# Single edits to a minibinder against a Tfx family DNA-binding protein

The target was a Tfx family DNA-binding protein from Candidatus Hadarchaeia.

Target sequence: MIDPKTTHLTEKQLEILKMRIAGKSLSEIAKELHTSRANVSSIAKTAEENIKKSRNTLKLVEMIDWPIKIEAKAGSNIYEISEKVFHEADLKKIKISIDYSEVVRLITKFLGTSGLRRRKALKDFIIFVSGDGRVDVF

Starting binder sequence: SKEKEKKRIEDEMVKVAKKAAPANKELNELVARMEADPTVKKNIKKLRKTVLKINKDQEESGEDDEEADAALERLYRLKGDLRRLN

In silico complex, binder last:
């Protein structure tokens, strides 16, 4: 059993998350905790953000040693960046585990609707490729 | 075989280019980049001919045509697939 004190979640965040996983609505949780639905929703949102940040931290630490790092600036054409990913992997003799279309999909998923206009990124991003050909976007 | 797949990709590019015709400016920019790219240049002869026909027949440019935009995105993907085979 992992001690919550060693995590980035507060005891209240964990309590609310447990109730959500058990299938309780925000209203039911608010009633149980003698607080508003808005307060429960806010705490749950913060807990989810903490979980996301923790996942990103672990992912970043793993990727520090990956042999390929391609930085793309806002304004970059995501298809041309995807082509560069394969070019850089070829230079290092790394076989990428997913195909070209899947690399494009990873980039579009990361950027989301607010980070992409047509074929151009609206924000900076970095593509990492591992020695065994795994691809991720940060 | 790689040669059979390259032919299939070019044939698909031709079909897709016809749908992208309303996005004529970007279609022509993309084809020009392909023509300048030695890894794909040899495999896009039919596509180049098709786009020349589109340019002659194009009377009005489409604005915000979603089908044309989707066709352009597919054309970019097909270019990448073709480059990977070469």
């Amino acid at each position: 059993m992992i001690d919550p004190k060693t995590t980035h979640l507060t005891e209240k965040q964990l309590e609310i998350l447990k109730m959500r996983i058990a299938g309780k609505s925000l209203s039911e949780i608010a009633k149980e905790l003698h607080t508003s639905r808005a307060n429960v929703s806010s705490i749950a949102k913060t807990a989810e953000e903490n979980i996301k940040k923790s996942r990103n931290t672990l992912k970043l630490v793993e990727m520090i040693d990956w042999p390929i790092k391609i930085e793309a600036k806002a304004g970059s054409n995501i298809y041309e960046i995807s082509e560069k990913v394969f070019h850089e992997a070829d230079l290092k003799k790394i076989k990428i585990s997913i195909d070209y279309s899947e690399v494009v999909r990873l980039i579009t998923k990361f950027l989301g609707t607010s980070g992409l206009r047509r074929r151009k990124a609206l924000k900076d991003f970095i593509i990492f490729v591992s020695g065994d050909g795994r691809v991720d976007v940060f | 075989s790689k040669e059979k797949e390259k032919k299939r990709i070019e044939d698909e590019m031709v079909k897709v280019a016809k749908k992208a015709a309303p996005a004529n400016k970007e279609l022509n920019e993309l084809v020009a980049r392909m023509e300048a790219d030695p890894t794909v240049k040899k495999n896009i002869k039919k596509l180049r001919k098709t786009v020349l026909k589109i340019n002659k027949d194009q009377e009005e440019s489409g604005e915000d045509d979603e089908e044309a935009d989707a066709a352009l995105e597919r054309l970019y993907r097909l270019k990448g697939d073709l480059r990977r085979l070469n």

All structures and binding outcomes below were predicted computationally, and none was measured in an experiment.

## D64→P

The D64→P variant scored below the starting design. In a binder loop, D64 had formed a salt bridge with target R118, and with proline there the binder could not be placed confidently. Proline removes the negative charge and restricts the backbone, either of which may have contributed. D64 was kept.

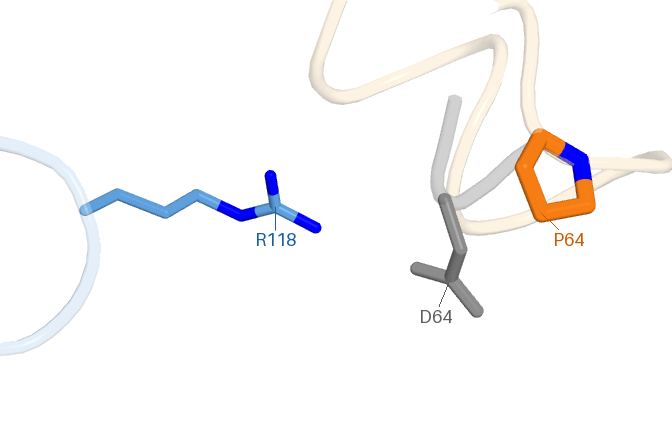
D64→P near target R118, with the variant laid onto the earlier design's pose (old side chain gray, new side chain orange, target residues blue). These views use one predicted model apiece and draw its polar contacts as dashes; a bond that most other predictions lack is treated as absent in the text.

## Y76→S

Y76→S, in binder helix 4, was predicted to weaken binding and was dropped. The tyrosine had rested against target Y79 and R119, whereas the serine variant had no reliable bound arrangement. Serine was probably too small to replace the broad surface of an aromatic ring.

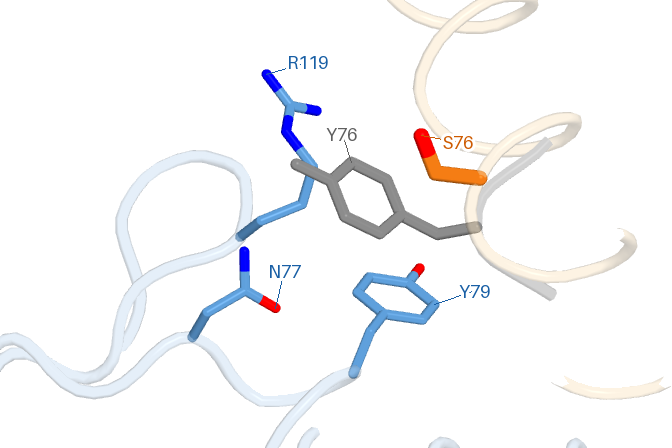
Y76→S laid onto the earlier design's pose, with target N77, Y79 and R119.

## E73→D

With E73→D in helix 4, predicted affinity rose sharply, and this variant became the best design so far. E73 had lain against target Y79 and R119 and formed a salt bridge with the latter. Aspartate, one methylene shorter, kept the interactions with R119 but gave up the packing on Y79. Elsewhere, binder D69 gained a backbone hydrogen bond to R119, while binder E26 stopped packing against that arginine. The shorter acid may have let R119 settle more favorably among the binder's carboxylates.

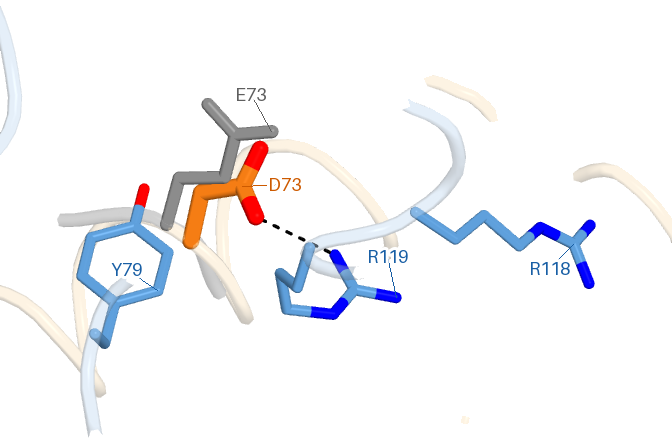
E73→D with target Y79, R118 and R119.

## R33→N

R33→N, in helix 2, left computed binding about level with the best design so far and was not carried forward. Arginine had formed a salt bridge with target E80, which asparagine only grazed. Binder K79 gained packing against target E83, and binder R77 lost its hydrogen bond to target Y79. In this setting, the loss of the salt bridge appeared to be tolerated or offset.

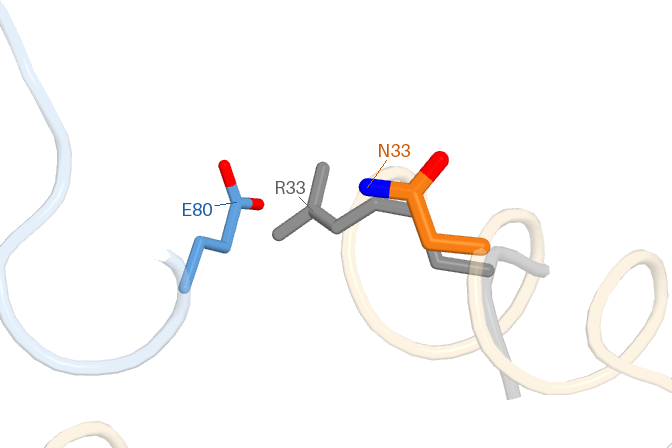
R33→N with target E80.

## R77→D

The R77→D variant underperformed in silico and was set aside. From helix 4, R77 had both leaned on target Y79 and hydrogen-bonded to it. Aspartate made only glancing contact with target Y79, Y100, S101 and V104. A short, charged side chain probably covered this largely nonpolar patch poorly.

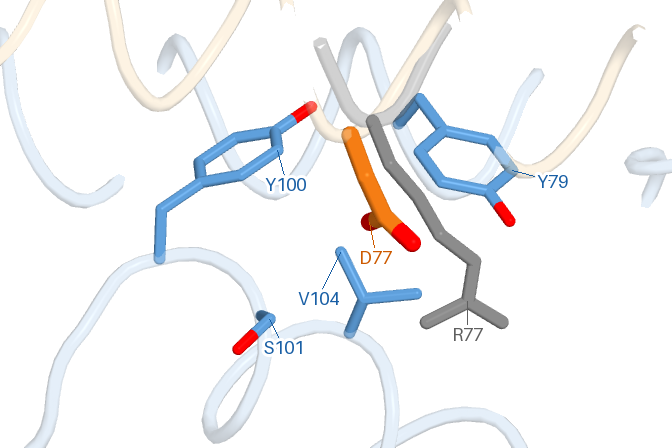
R77→D with target Y79, Y100, S101 and V104.

## K79→N

Computed binding went down with K79→N in helix 4, so lysine stayed. Its salt bridge with target E83 disappeared, and the shorter, neutral asparagine found no lasting partner. The binder also lost the salt bridges from E26 to target R119 and from R33 to target E80, along with the D69 backbone hydrogen bond. Binder N55 and Q58 instead hydrogen-bonded to the target loop carrying R118 and R119, suggesting a shift of the wider interface.

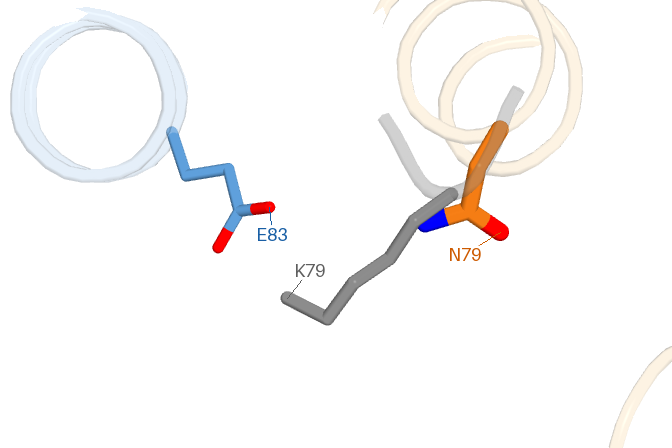
K79→N with target E83.

## R84→W

R84→W, in helix 4, scored below the best design so far and was not retained. R84 had combined packing against target F86 with a salt bridge to target D90. Tryptophan still met F86 and reached target D99, but could not pair with the charge of D90. Binder D37 also came close to the like-charged target E83. The added ring surface apparently did not make up for poorer electrostatics.

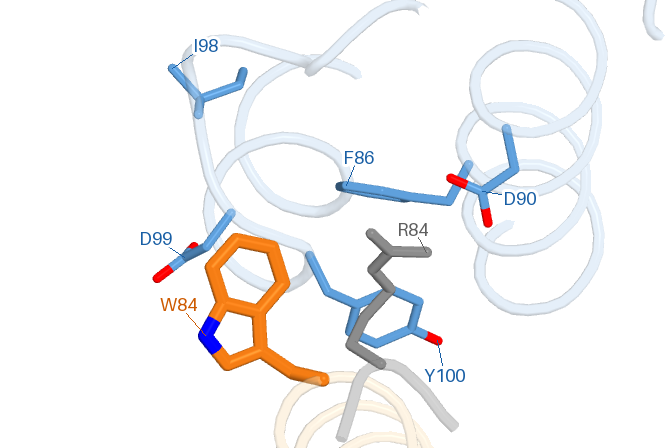
R84→W with target F86, D90, I98, D99 and Y100.

## Y76→H

Predicted affinity fell steeply with Y76→H, and the edit was discarded. Tyrosine had packed from helix 4 against target Y79 and R119, but the histidine variant yielded no dependable model of the complex. Histidine is aromatic, yet smaller and more polar. Together with the serine result, this suggested that the position needed the larger ring of tyrosine, or possibly its precisely placed hydroxyl.

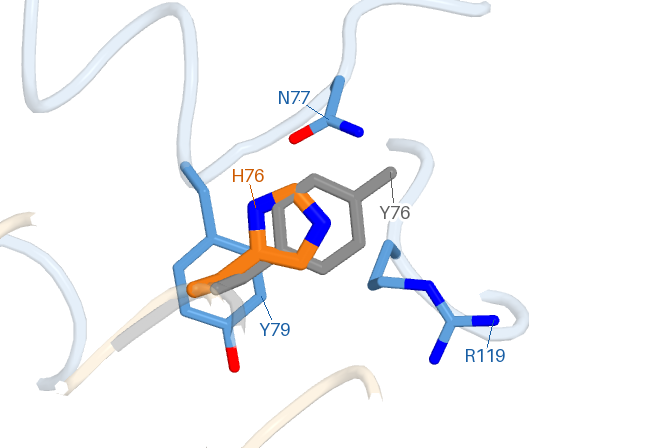
Y76→H with target N77, Y79 and R119.

## R48→K

The R48→K variant scored about the same as the best design so far, and arginine was kept. Neither residue made sustained contact with the target from this position in helix 3. Little change was consistent with an exchange that preserved the positive charge away from the interface.

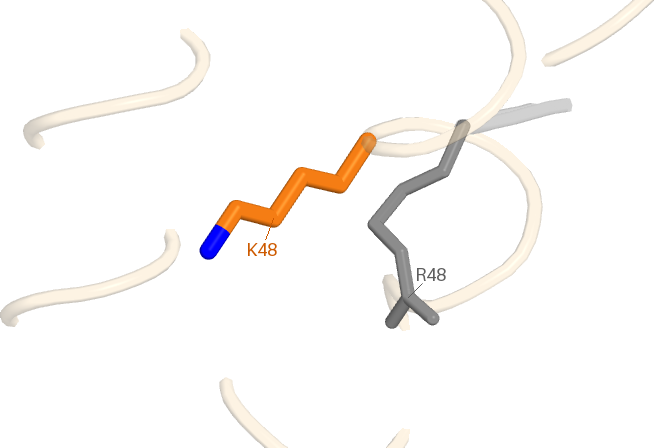
R48→K, with no target residue close enough to be drawn.

## A23→V

A23→V, in a binder loop, was predicted to weaken binding greatly and was rejected. Alanine had made no persistent contact with the target, yet the valine variant could not be positioned with confidence. The contacts did not explain this, although the bulkier, branched side chain might have disturbed the binder's own fold.

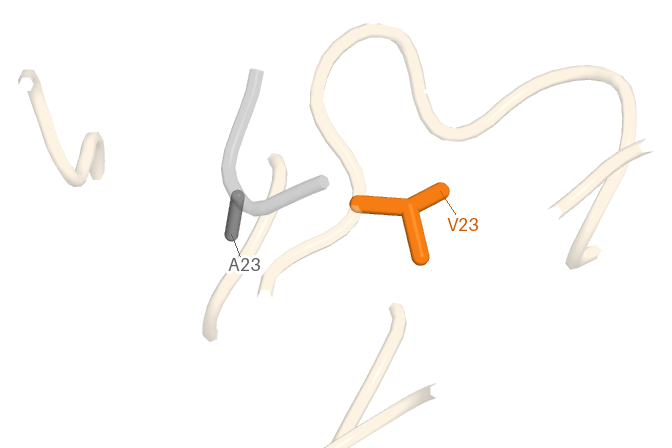
A23→V, with no target residue near enough to show.

## R77→I

The R77→I variant outperformed the best design so far in silico and took its place, with E73→D retained. Isoleucine gave up arginine's hydrogen bond to target Y79 but still sat against that ring, and its packing extended to target S101 and V104. Nearby in helix 4, binder D73 gained a hydrogen bond to Y79 while losing its packing against target R119. Given the result with aspartate, a branched hydrocarbon seemed to suit this patch better than either charged residue.

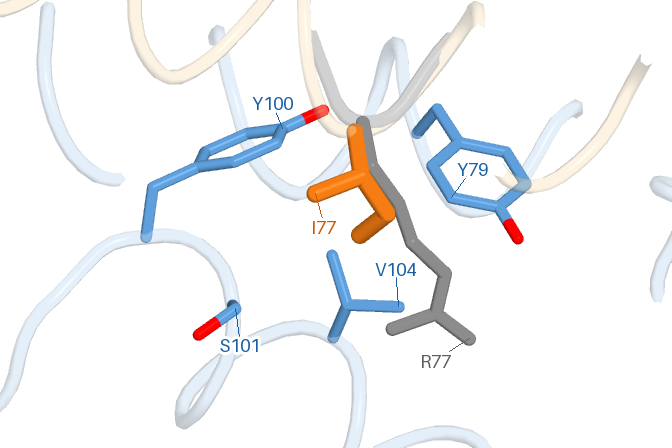
R77→I with target Y79, Y100, S101 and V104.

## E26→R

With E26→R in helix 2, computed binding went down markedly, so glutamate remained. E26 had formed a salt bridge with target R119, whereas arginine held no stable contact. The binder's R33 salt bridge and D69 backbone hydrogen bond were also lost, and binder N55 and Q58 hydrogen-bonded to R119. Reversing the charge probably replaced attraction to R119 with repulsion and encouraged a poorer arrangement.

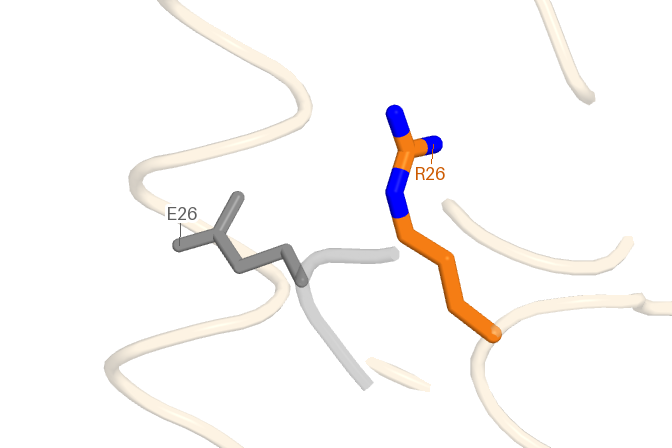
E26→R, with the old binder laid onto the new pose and no target residue close enough to be drawn.

## R33→Q

R33→Q scored far below the best design so far and was not adopted. The salt bridge from helix 2 to target E80 vanished, and glutamine made no lasting contact in its place. Binder E26 lost its salt bridge to target R119, D73 its hydrogen bond to target Y79, and R83 its packing against target E83, while binder N55 and Q58 again bonded to R119. Loss of charge alone could not explain the outcome, because asparagine had been tolerated here. The difference may have come from the side chain itself or from the background, which now included I77.

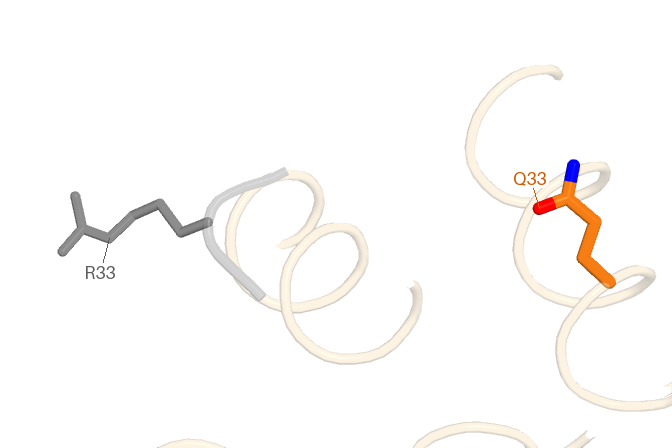
R33→Q, with the old binder laid onto the new pose and no target residue near enough to show.

## D81→E

D81→E, in helix 4, was predicted to strengthen binding and joined E73→D and R77→I in the best design so far. Aspartate had only brushed target Y100, and glutamate lightly touched Y100 and S101. The edit added reach while preserving charge, but such faint contacts did not clearly account for the gain.

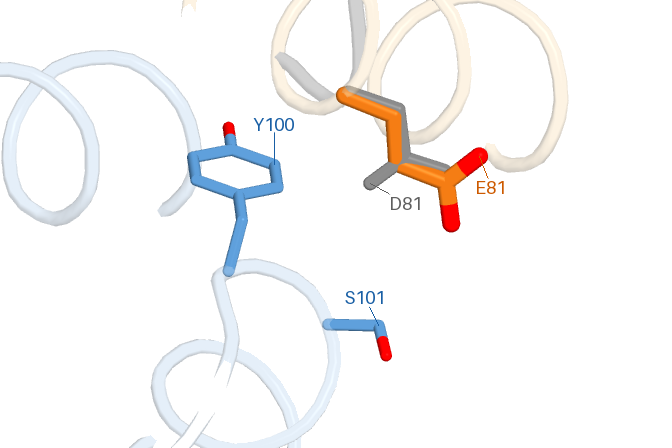
D81→E with target Y100 and S101.

## R84→A

The R84→A variant underperformed by a wide margin in silico and was dropped. Alanine still lay against target F86, but the salt bridge from helix 4 to target D90 was gone. As with tryptophan, nonpolar contact with F86 seemed insufficient without the charge pair.

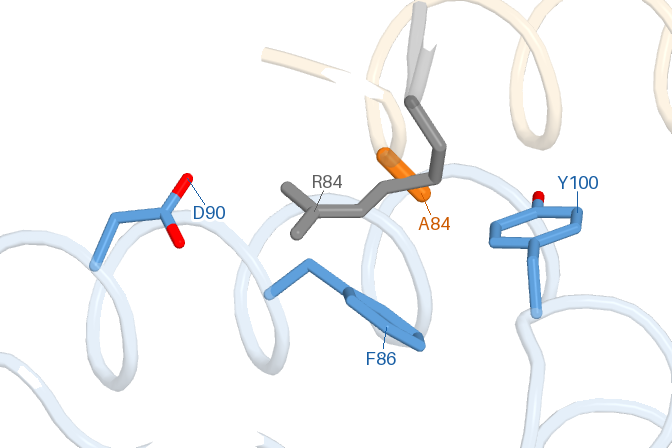
R84→A with target F86, D90 and Y100.

## R84→H

R84→H brought a large fall in predicted affinity, and arginine was again kept. Histidine maintained neither the packing against target F86 nor the salt bridge with target D90. It is shorter than arginine and mostly uncharged at neutral pH. Every replacement at this position had lost the D90 pairing and scored lower, which pointed to a need for a long, positive side chain.

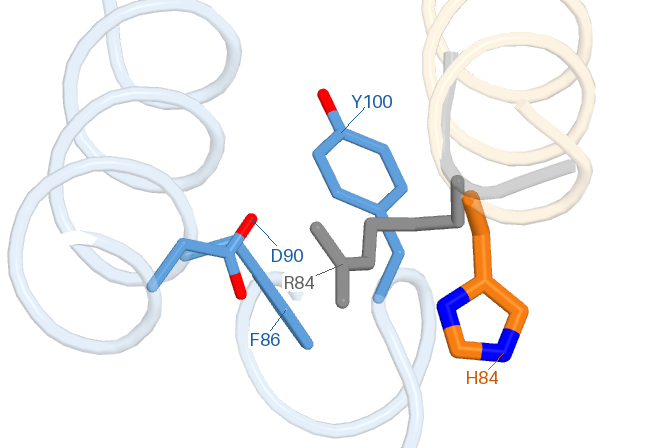
R84→H with target F86, D90 and Y100.

## R83→H

Computed binding went down with R83→H in helix 4, and the edit was left out. Binder R83 had rested against target E83, while histidine made no consistent contact. Arginine's length probably mattered, and its charge may have suited the acidic neighbor even without a salt bridge.

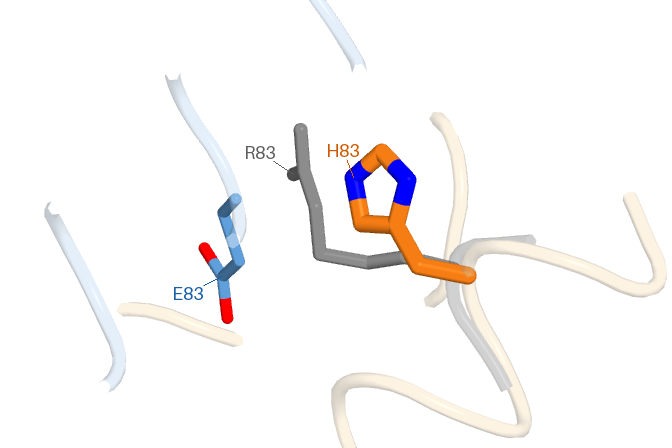
Binder R83→H with target E83.

## E26→P

The E26→P variant scored far below the best design so far and was discarded. Proline lost the salt bridge to target R119 and had no steady partner of its own. As with arginine at this position, the binder's R33 salt bridge and D69 backbone hydrogen bond gave way to hydrogen bonds from binder N55 and Q58. The missing acid was a likely shared cause, and proline may also have distorted helix 2.

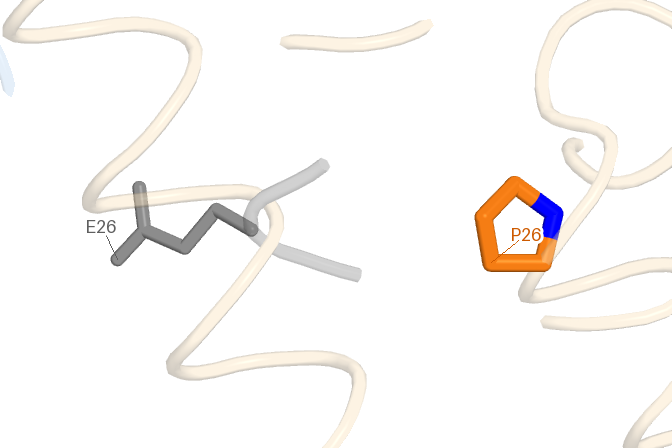
E26→P, with the old binder laid onto the new pose and no target residue close enough to be drawn.

## E81→T

Predicted affinity was essentially unchanged by E81→T in helix 4, and glutamate stayed. E81 had skimmed target Y100 and S101, and threonine skimmed only Y100. Since a short, neutral residue served about as well, neither glutamate's charge nor its reach appeared essential, and its advantage over aspartate remained unexplained.

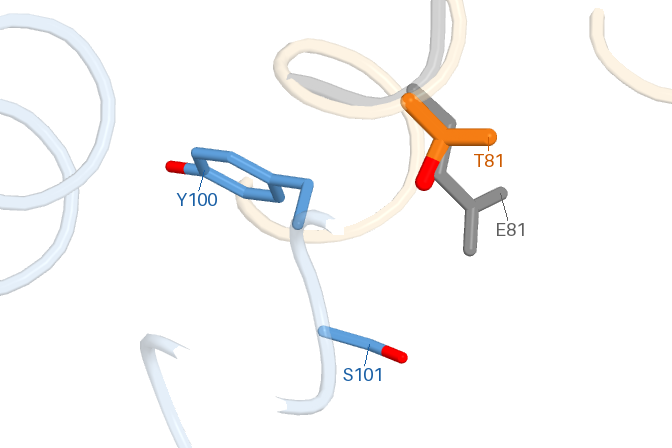
E81→T with target Y100 and S101.

## The final design and what the predictions favor

The best design overall carried E73→D, R77→I and D81→E. It scored far above the starting design, and its interface was predicted with confidence.

Final binder sequence: SKEKEKKRIEDEMVKVAKKAAPANKELNELVARMEADPTVKKNIKKLRKTVLKINKDQEESGEDDEEADAALDRLYILKGELRRLN

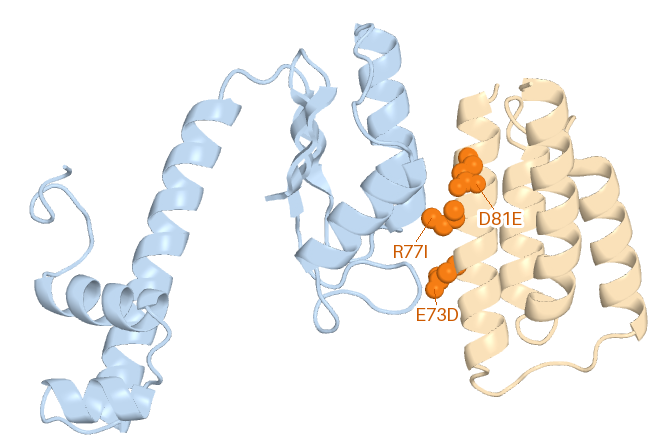
The final complex, with the target in pale blue, the binder in pale orange and the side chains that differ from the start as orange spheres.

The predictions favored a binder that met the target's R118 and R119 loop with acids. Binder D64 paired with R118, E26 and D73 with R119, and D69 with both, while L72 lay against R119. At position 73, aspartate was much preferred to glutamate. D69 and L72 were never edited, so their roles rested on the modelled contacts alone.

Around target Y79, the preference was for a large aromatic ring at binder position 76 and a branched hydrophobic residue at 77, where isoleucine also reached target S101 and V104. The target's acids were best met by long, basic side chains: binder K79 and R83 at target E83, and binder R84 at target D90, with additional packing against F86. Arginine was also the safer choice at binder position 33, opposite target E80, although the evidence there was mixed. At the peripheral position 81, glutamate scored above aspartate and about level with threonine.

The predictions argued against proline at binder positions 26 and 64, charge reversal at 26, glutamine at 33, smaller residues at 76, aspartate at 77, and neutral replacements at 79, 83 or 84. They also strongly disfavored valine at 23, showing that a position without steady target contact was not necessarily free to change.